# Mutations in a helical minibinder against immunity protein 50

A loop tryptophan, with its broad aromatic face, was the most distinctive residue of the site studied on immunity protein 50 of a gammaproteobacterial polymorphic toxin system. The binder was a 73-residue miniprotein. All complexes were modeled, and all binding outcomes were predicted from those models rather than measured.

Target sequence: MKAIFISTEGEYLQAKIEVNGQPYYVMDEFSSENSKNGEIVNLDIFSGLEDESEEWESIFNGNPDELKKLQHQSGWKYRAYGKIISIKPVIVDIGLFETEAPFQIQSNDIKVIGSYIAFTIQRLGASIV

Starting binder: SEKIEVIIYAIKLILREIISKLNFILNILESGNVSSEDVELIESIVKKIIHHLKALYKLVKKLKKEVEEEENQ

Here is the predicted structure of the unmutated complex.
């Protein structure tokens, strides 16, 4: 996706980018040395997830307002809200991009498609396409 | 130093993600009935682990540089 580069603390450290007028703090996997403030860069944005921190019930009950968004918590950590759009693997539309769901809710059950869920992304990252 | 602490935090995050991915692969294989779809999923996860290992290597090099700089102050 296209993003505006704002700043970086260095490769694999914190970078600030802007997508559709919204700021995001990401782990810098796109080499900051050639990027300048205001430059348009083409990035893959992706989620880093860890096992087993949240229960099924908390995830499936955590999005009653049917939101598709990312809410910054701290550092690279975000609260994601989205809709399950496919299985094998379970993919969630969280607005900014489509990401794999947490490992504990990976399922072959077609009935989960269309469910609105919430979960924590421990690390939002970005790399060069 | 604060920069060293941030680099260590980043390394820990990458390590925990690798461990989670390895556990997921192992769970698929231990199911006893591995489909072609399961193998494709495993392949995609292995590619992501390889990417994470490259990131981890670069982070460790960054940590080494920062520790050396602190020792020379």
């Amino acid at each position: 996706m296209k993003a505006i580069f704002i700043s970086t603390e260095g490769e694999y450290l914190q970078a600030k980018i802007e997508v559709n007028g919204q700021p995001y703090y990401v782990m810098d996997e796109f080499s900051s040395e050639n990027s300048k403030n205001g430059e348009i860069v083409n990035l893959d944005i992706f989620s880093g997830l860890e096992d087993e921190s949240e229960e099924w019930e908390s995830i499936f009950n955590g999005n009653p307002d049917e939101l598709k968004k990312l809410q910054h918590q701290s550092g690279w950590k975000y609260r994601a809200y989205g809709k399950i759009i496919s299985i094998k693997p379970v993919i969630v539309d969280i607005g900014l991009f489509e990401t794999e769901a947490p490992f504990q809710i990976q399922s072959n059950d077609i009935k989960v498609i269309g469910s609105y869920i919430a979960f924590t992304i421990q690390r939002l990252g970005a790399s060069i396409v | 130093s604060e920069k060293i602490e941030v680099i260590i935090y980043a390394i820990k995050l990458i390590l925990r993600e690798i461990i989670s991915k390895l556990n997921f692969i192992l769970n698929i294989l231990e199911s006893g009935n591995v489909s072609s779809e399961d193998v494709e999923l495993i392949e995609s996860i292995v590619k992501k682990i390889i990417h994470h290992l490259k990131a981890l290597y670069k982070l460790v090099k960054k940590l080494k540089k920062e520790v050396e700089e602190e020792e020379n102050q």

Binder helix 1 initially ran from target W76 past R123 to F103, while helix 2 met target E100, E29 and Y12. Each candidate was made from, and compared with, the best design so far, called the reference. Mutations always refer to the binder.

## R16Q and K58L

R16Q in helix 1 with K58L in helix 2 was predicted to be harmful. Both side chains still packed against target E50 and Y12, respectively, but the salt bridges to target E50 and E11 disappeared with their charges. The cost could not be assigned to either mutation.

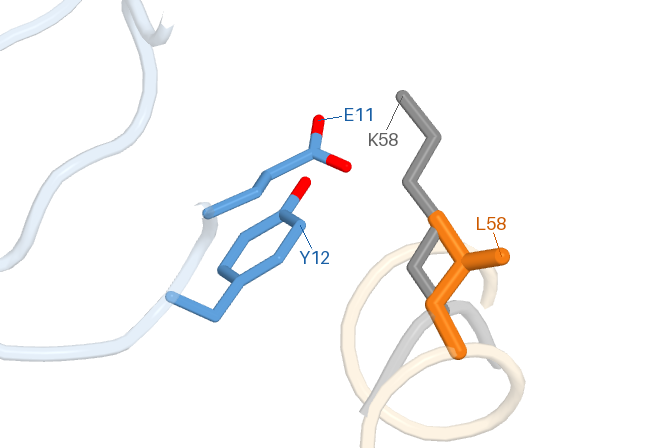
K58L beside target E11 and Y12, with the old side chain gray, the new one orange and target residues blue. Only one of the repeated predictions is pictured each time, with dashes for its possible hydrogen bonds; the text counts only contacts that most of the models share.

## S20G and H51R

The calculation favored S20G with H51R, and this candidate became the reference. In helix 1, glycine gave up serine's hydrogen bond to the target D51 backbone and only grazed the surface, while neighboring K21 gained packing on target F103. In helix 2, the longer arginine hydrogen-bonded to target S127, whereas histidine had bonded to E29.

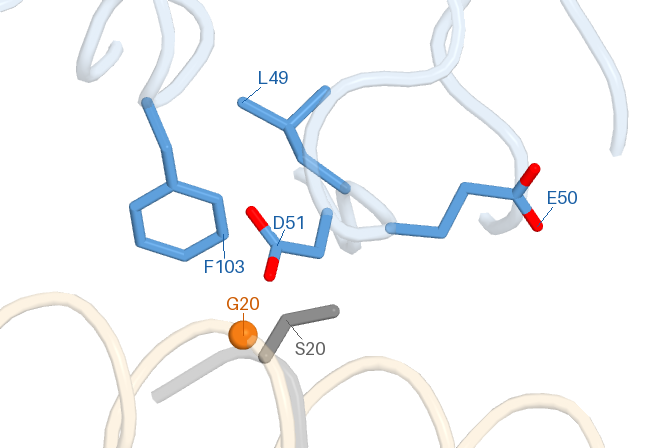
S20G near target L49, E50, D51 and F103.

## Y9L and L13V

Y9L with L13V gave a large predicted loss. Both original helix 1 residues had packed on target W76. L9 made no stable contact, and the shorter V13 kept only target R123, suggesting that the tryptophan needed side chains large enough to cover it.

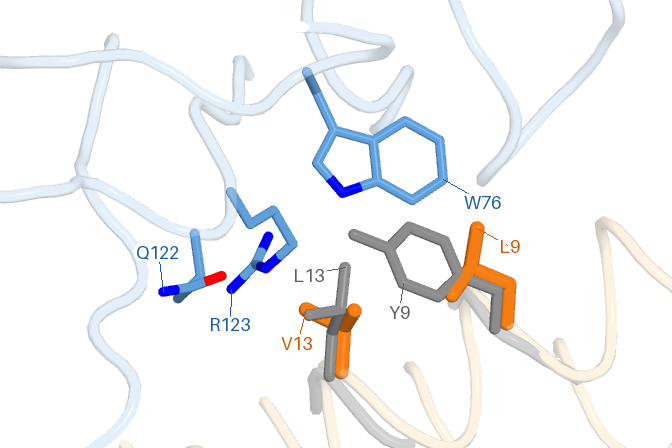
Y9L and L13V near target W76, Q122 and R123.

## E37Q, L41F and K58W

The helix 2 mutations E37Q, L41F and K58W were predicted to be very harmful. Q37 reduced a salt bridge with target K88 to packing, and W58 lost the bridge to target E11. The aromatics at 41 and 58 merely kept the existing packing on target P89 and Y12, so their bulk brought no new partners.

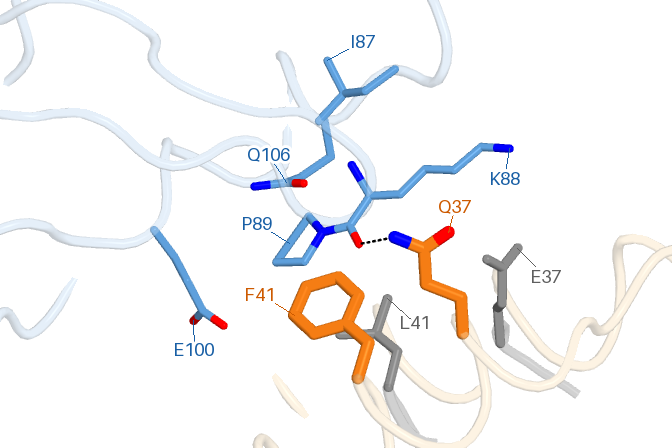
E37Q and L41F near target K88, P89 and E100.

## V6A and F24L

V6A with F24L was strongly disfavored by the calculation. In helix 1, L24 retained target F103 but lost Q106, and A6 lost a marginal contact with target W76. These modest changes did not clearly explain so large an effect.

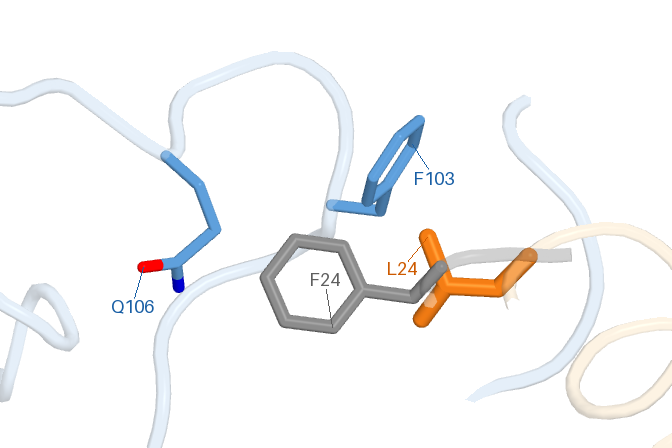
F24L beside target F103 and Q106.

## K3M, V6I and L59Y

The candidate carrying K3M, V6I and L59Y was predicted to bind far more weakly. M3 packed more closely on target L13, I6 no longer brushed target W76, and Y59 reached target M27 as well as Y12. However, binder A55 lost target Y12, and binder K62 lost its hydrogen bond to the target E11 backbone. The bulkier tyrosine may have displaced this end of helix 2.

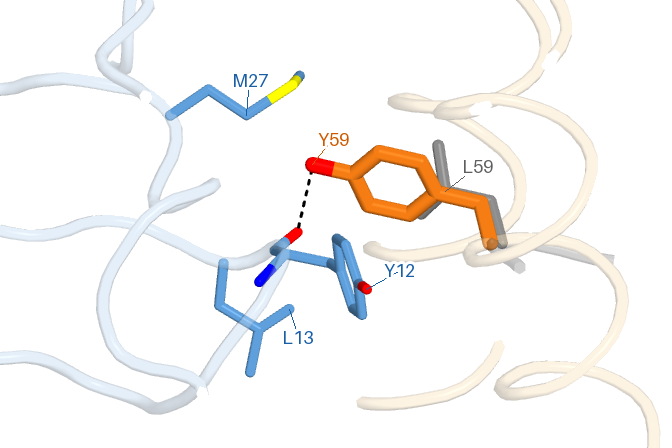
L59Y near target Y12, L13 and M27.

## A55L and K58E

A55L with K58E produced a predicted gain, and both were carried forward. Alanine had touched only target Y12, whereas leucine also reached M27, E29 and F30, plausibly filling a largely hydrophobic space. Binder R51 now formed a salt bridge with target E29 and packed on F30. E58 stayed against target Y12 without the E11 salt bridge, which was therefore dispensable in this setting.

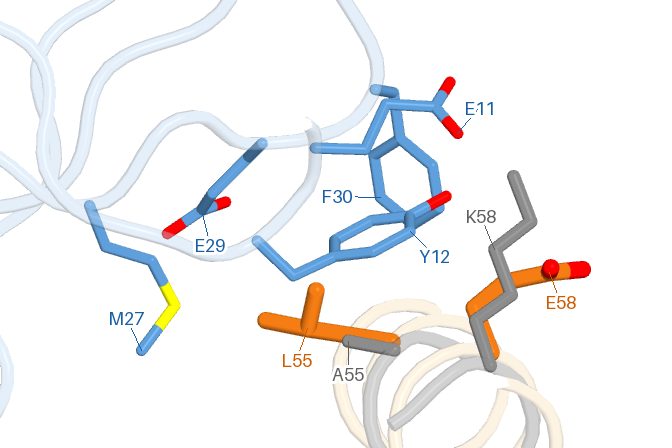
A55L and K58E near target E11, Y12, M27, E29 and F30.

## G20S and R51H

The reversions G20S and R51H brought a large predicted loss. Serine regained a hydrogen bond to target D51, but histidine hardly reached target E29, giving up arginine's salt bridge and its packing on F30 and F46. Binder L55 also lost target F30. Arginine's length and charge offered a likely explanation, although position 20 changed too.

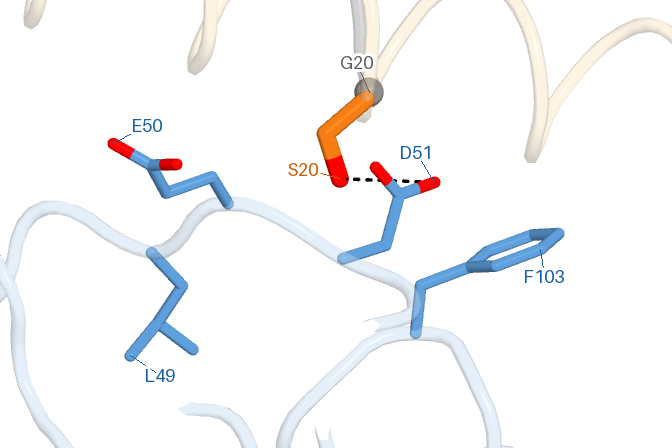
G20S near target L49, E50, D51 and F103.

## K21Y, N27R and H52L

K21Y, N27R and H52L together were predicted to be helpful and entered the reference. In helix 1, Y21 kept the packing on target F103 and added a hydrogen bond to E100, using both ring and hydroxyl. R27 formed a salt bridge with target D51, where asparagine had made no lasting contact. L52, like the histidine before it, only skimmed target R123.

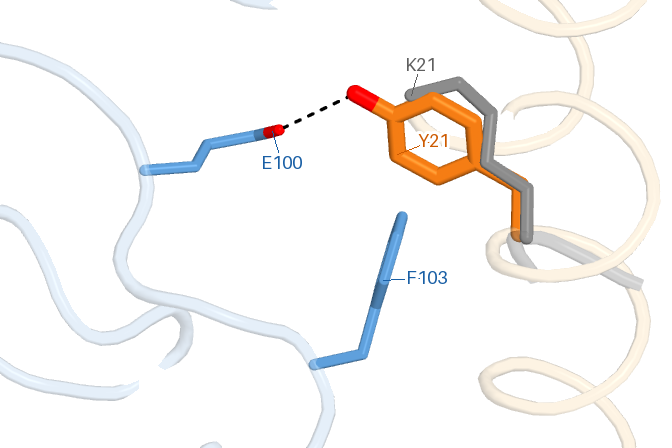
K21Y beside target E100 and F103.

## L13S, E37M and K54R

The calculation disfavored L13S, E37M and K54R. Serine exchanged leucine's packing on target W76 and R123 for a hydrogen bond to R123. M37 lost the salt bridge to target K88, and R54 lost a faint contact with target F30. As with valine, shortening binder residue 13 removed cover from the tryptophan.

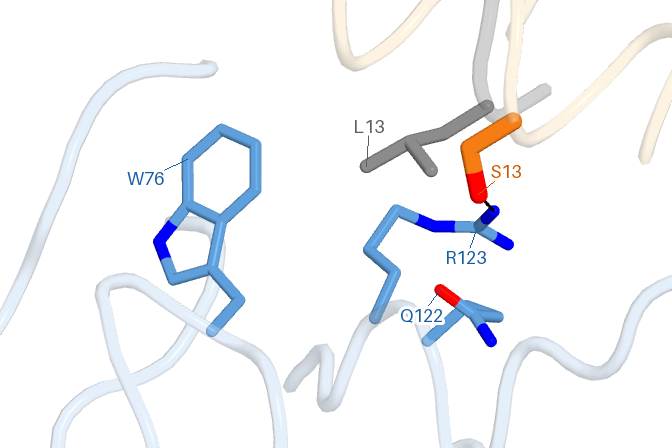
L13S near target W76, Q122 and R123.

## Y21K, F24Q and R27S

With Y21K, F24Q and R27S, the binder was predicted to bind much more weakly. K21 formed a salt bridge with target E100 but left F103, Q24 lost target Q106, and S27 traded the target D51 salt bridge for packing on F103. Removing both rings probably left that phenylalanine with poorer nonpolar partners.

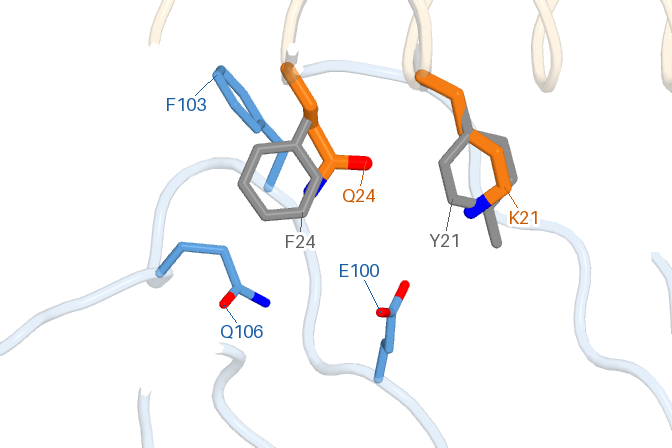
Y21K and F24Q near target E100, F103 and Q106.

## F24Y and L41M

F24Y with L41M was predicted to be harmless, and the reference was kept. Tyrosine preserved the packing on target F103 and Q106 and added a hydrogen bond to Q106. Methionine touched target K88 as well as P89. The additions yielded no clear net benefit.

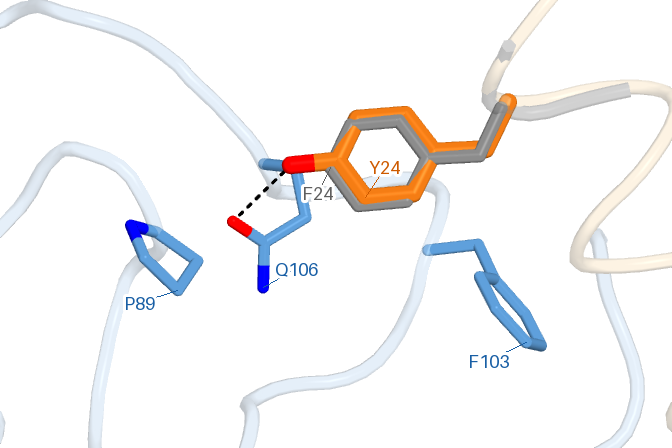
F24Y near target P89, F103 and Q106.

## V6L and R51L

V6L with R51L gave a predicted loss. Residue 6 remained peripheral, while L51 lost the salt bridge to target E29 and the packing on F30 and F46. Hydrophobicity alone appeared unable to replace arginine's reach and charge.

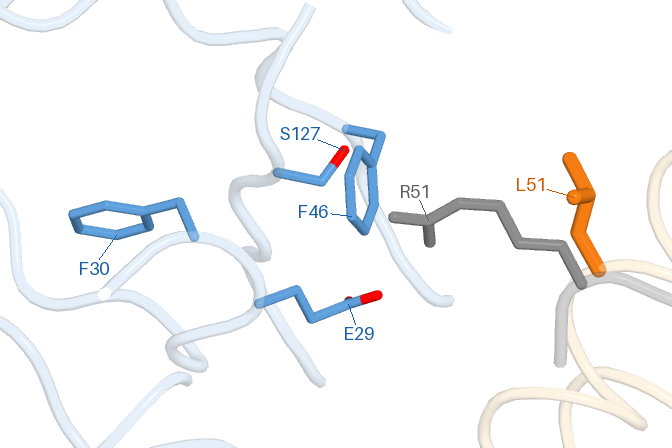
R51L near target E29, F30, F46 and S127.

## Y9R and E17I

Y9R with E17I was predicted to be highly harmful. R9, like leucine earlier, failed to hold target W76. I17 packed on target G48 and R123 but could not replace glutamate's salt bridge to that arginine. Either change could have been responsible.

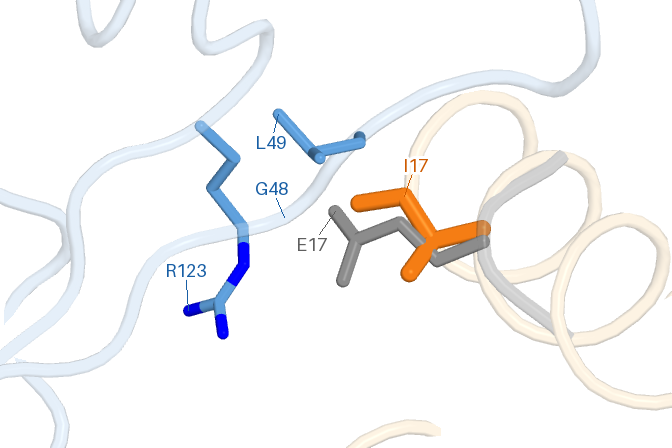
E17I near target G48, L49 and R123.

## I7V, E37T and K62L

I7V, E37T and K62L left predicted binding about the same and were not retained. V7 remained marginal, T37 packed on target K88 without a salt bridge, and L62 loosened the contacts with target Y12 and L13. The K88 bridge thus seemed nonessential.

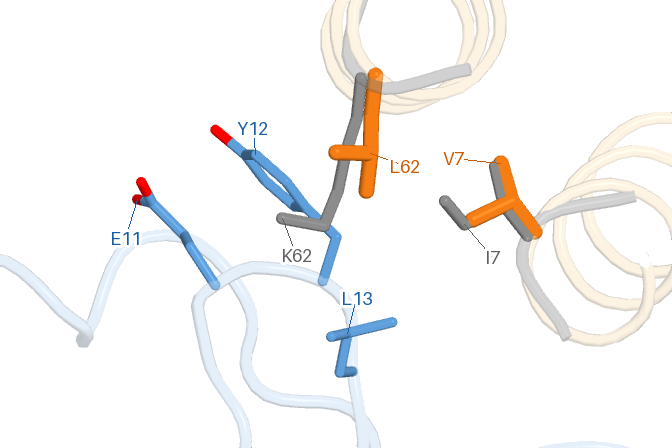
I7V and K62L near target E11, Y12 and L13.

## A10L, E17L and R51F

A10L, E17L and R51F were heavily disfavored by the calculation. No reliable binding arrangement emerged, so the new contacts could not be assessed. The mutations removed the charges that had paired with target R123 and E29, and enlarged a small residue that had sat against target W76.

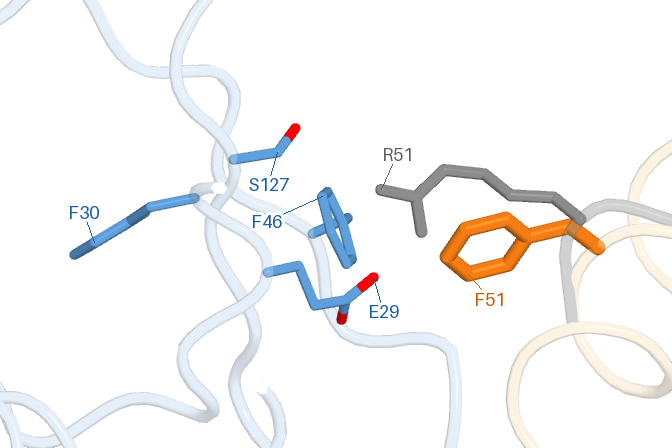
R51F with target E29, F30, F46 and S127.

## Y21P and F24T

Y21P with F24T led to a large predicted loss. P21 lost target E100 and F103, T24 lost Q106 and scarcely met F103, and binder R27 lost its salt bridge to target D51. Proline, which lacks a backbone amide hydrogen, may also have distorted helix 1.

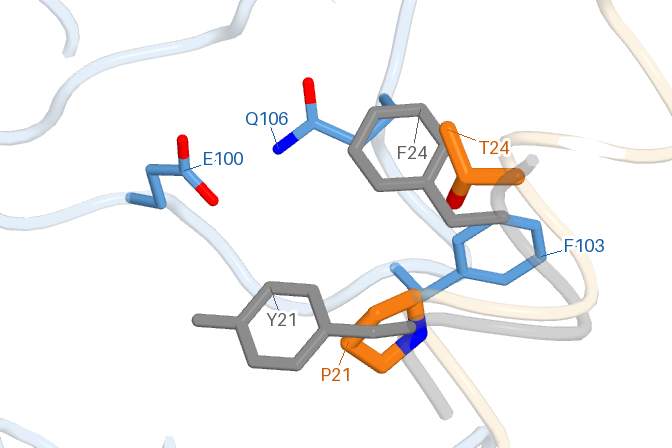
Y21P and F24T near target E100, F103 and Q106.

## F24L, L41F and L55I

F24L, L41F and L55I were predicted to be harmless, leaving the reference unchanged. L24 kept both target F103 and Q106 this time, F41 kept target P89, and I55 retained target Y12 and E29 but lost M27 and F30. The earlier losses involving F24L and L41F may therefore have depended on the accompanying mutations or the older background.

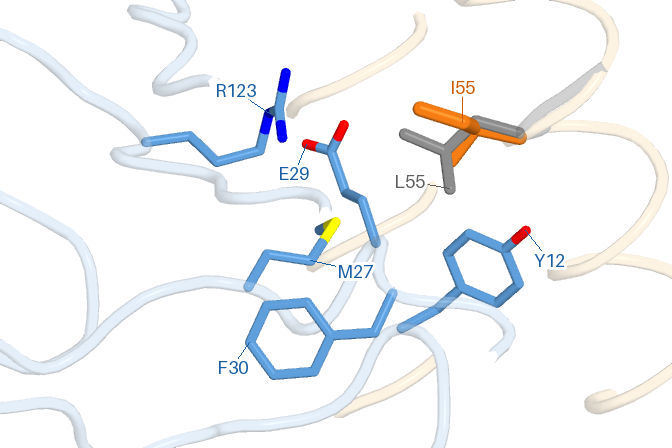
L55I near target Y12, M27, E29, F30 and R123.

## The final design

The best design carried S20G, K21Y, N27R, H51R, H52L, A55L and K58E. It was predicted to bind far more tightly than the starting binder, and its interface was modeled with confidence.

Final binder: SEKIEVIIYAIKLILREIIGYLNFILRILESGNVSSEDVELIESIVKKIIRLLKLLYELVKKLKKEVEEEENQ

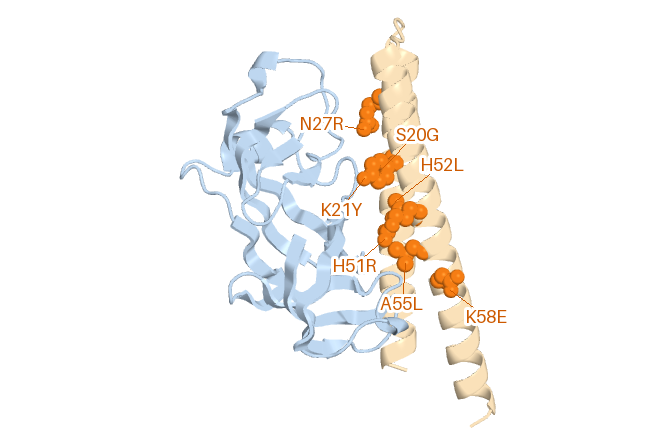
The final complex, with the target pale blue, the binder pale orange and side chains differing from the start as orange spheres.

## What the predictions favored

On helix 1, the predictions favored covering target W76 with binder Y9 and L13 around a small A10, and pairing an acidic residue 17 with target R123. Target F103 was best served by tyrosine at 21, which also reached E100, and a sizable hydrophobic residue at 24, whether phenylalanine, tyrosine or, in one setting, leucine. Arginine at 27 complemented target D51.

On helix 2, they favored arginine at 51 against target E29, F30 and F46, and leucine or isoleucine at 55 against target Y12. Binder positions 37, 41 and 62 tolerated some substitution.

Candidates fared worse when they uncovered W76, removed the charge at 17 or 51, replaced both rings at 21 and 24, or placed bulky aromatics at 58 or 59. Because mutations always came in groups, these preferences remained inferences about the individual positions.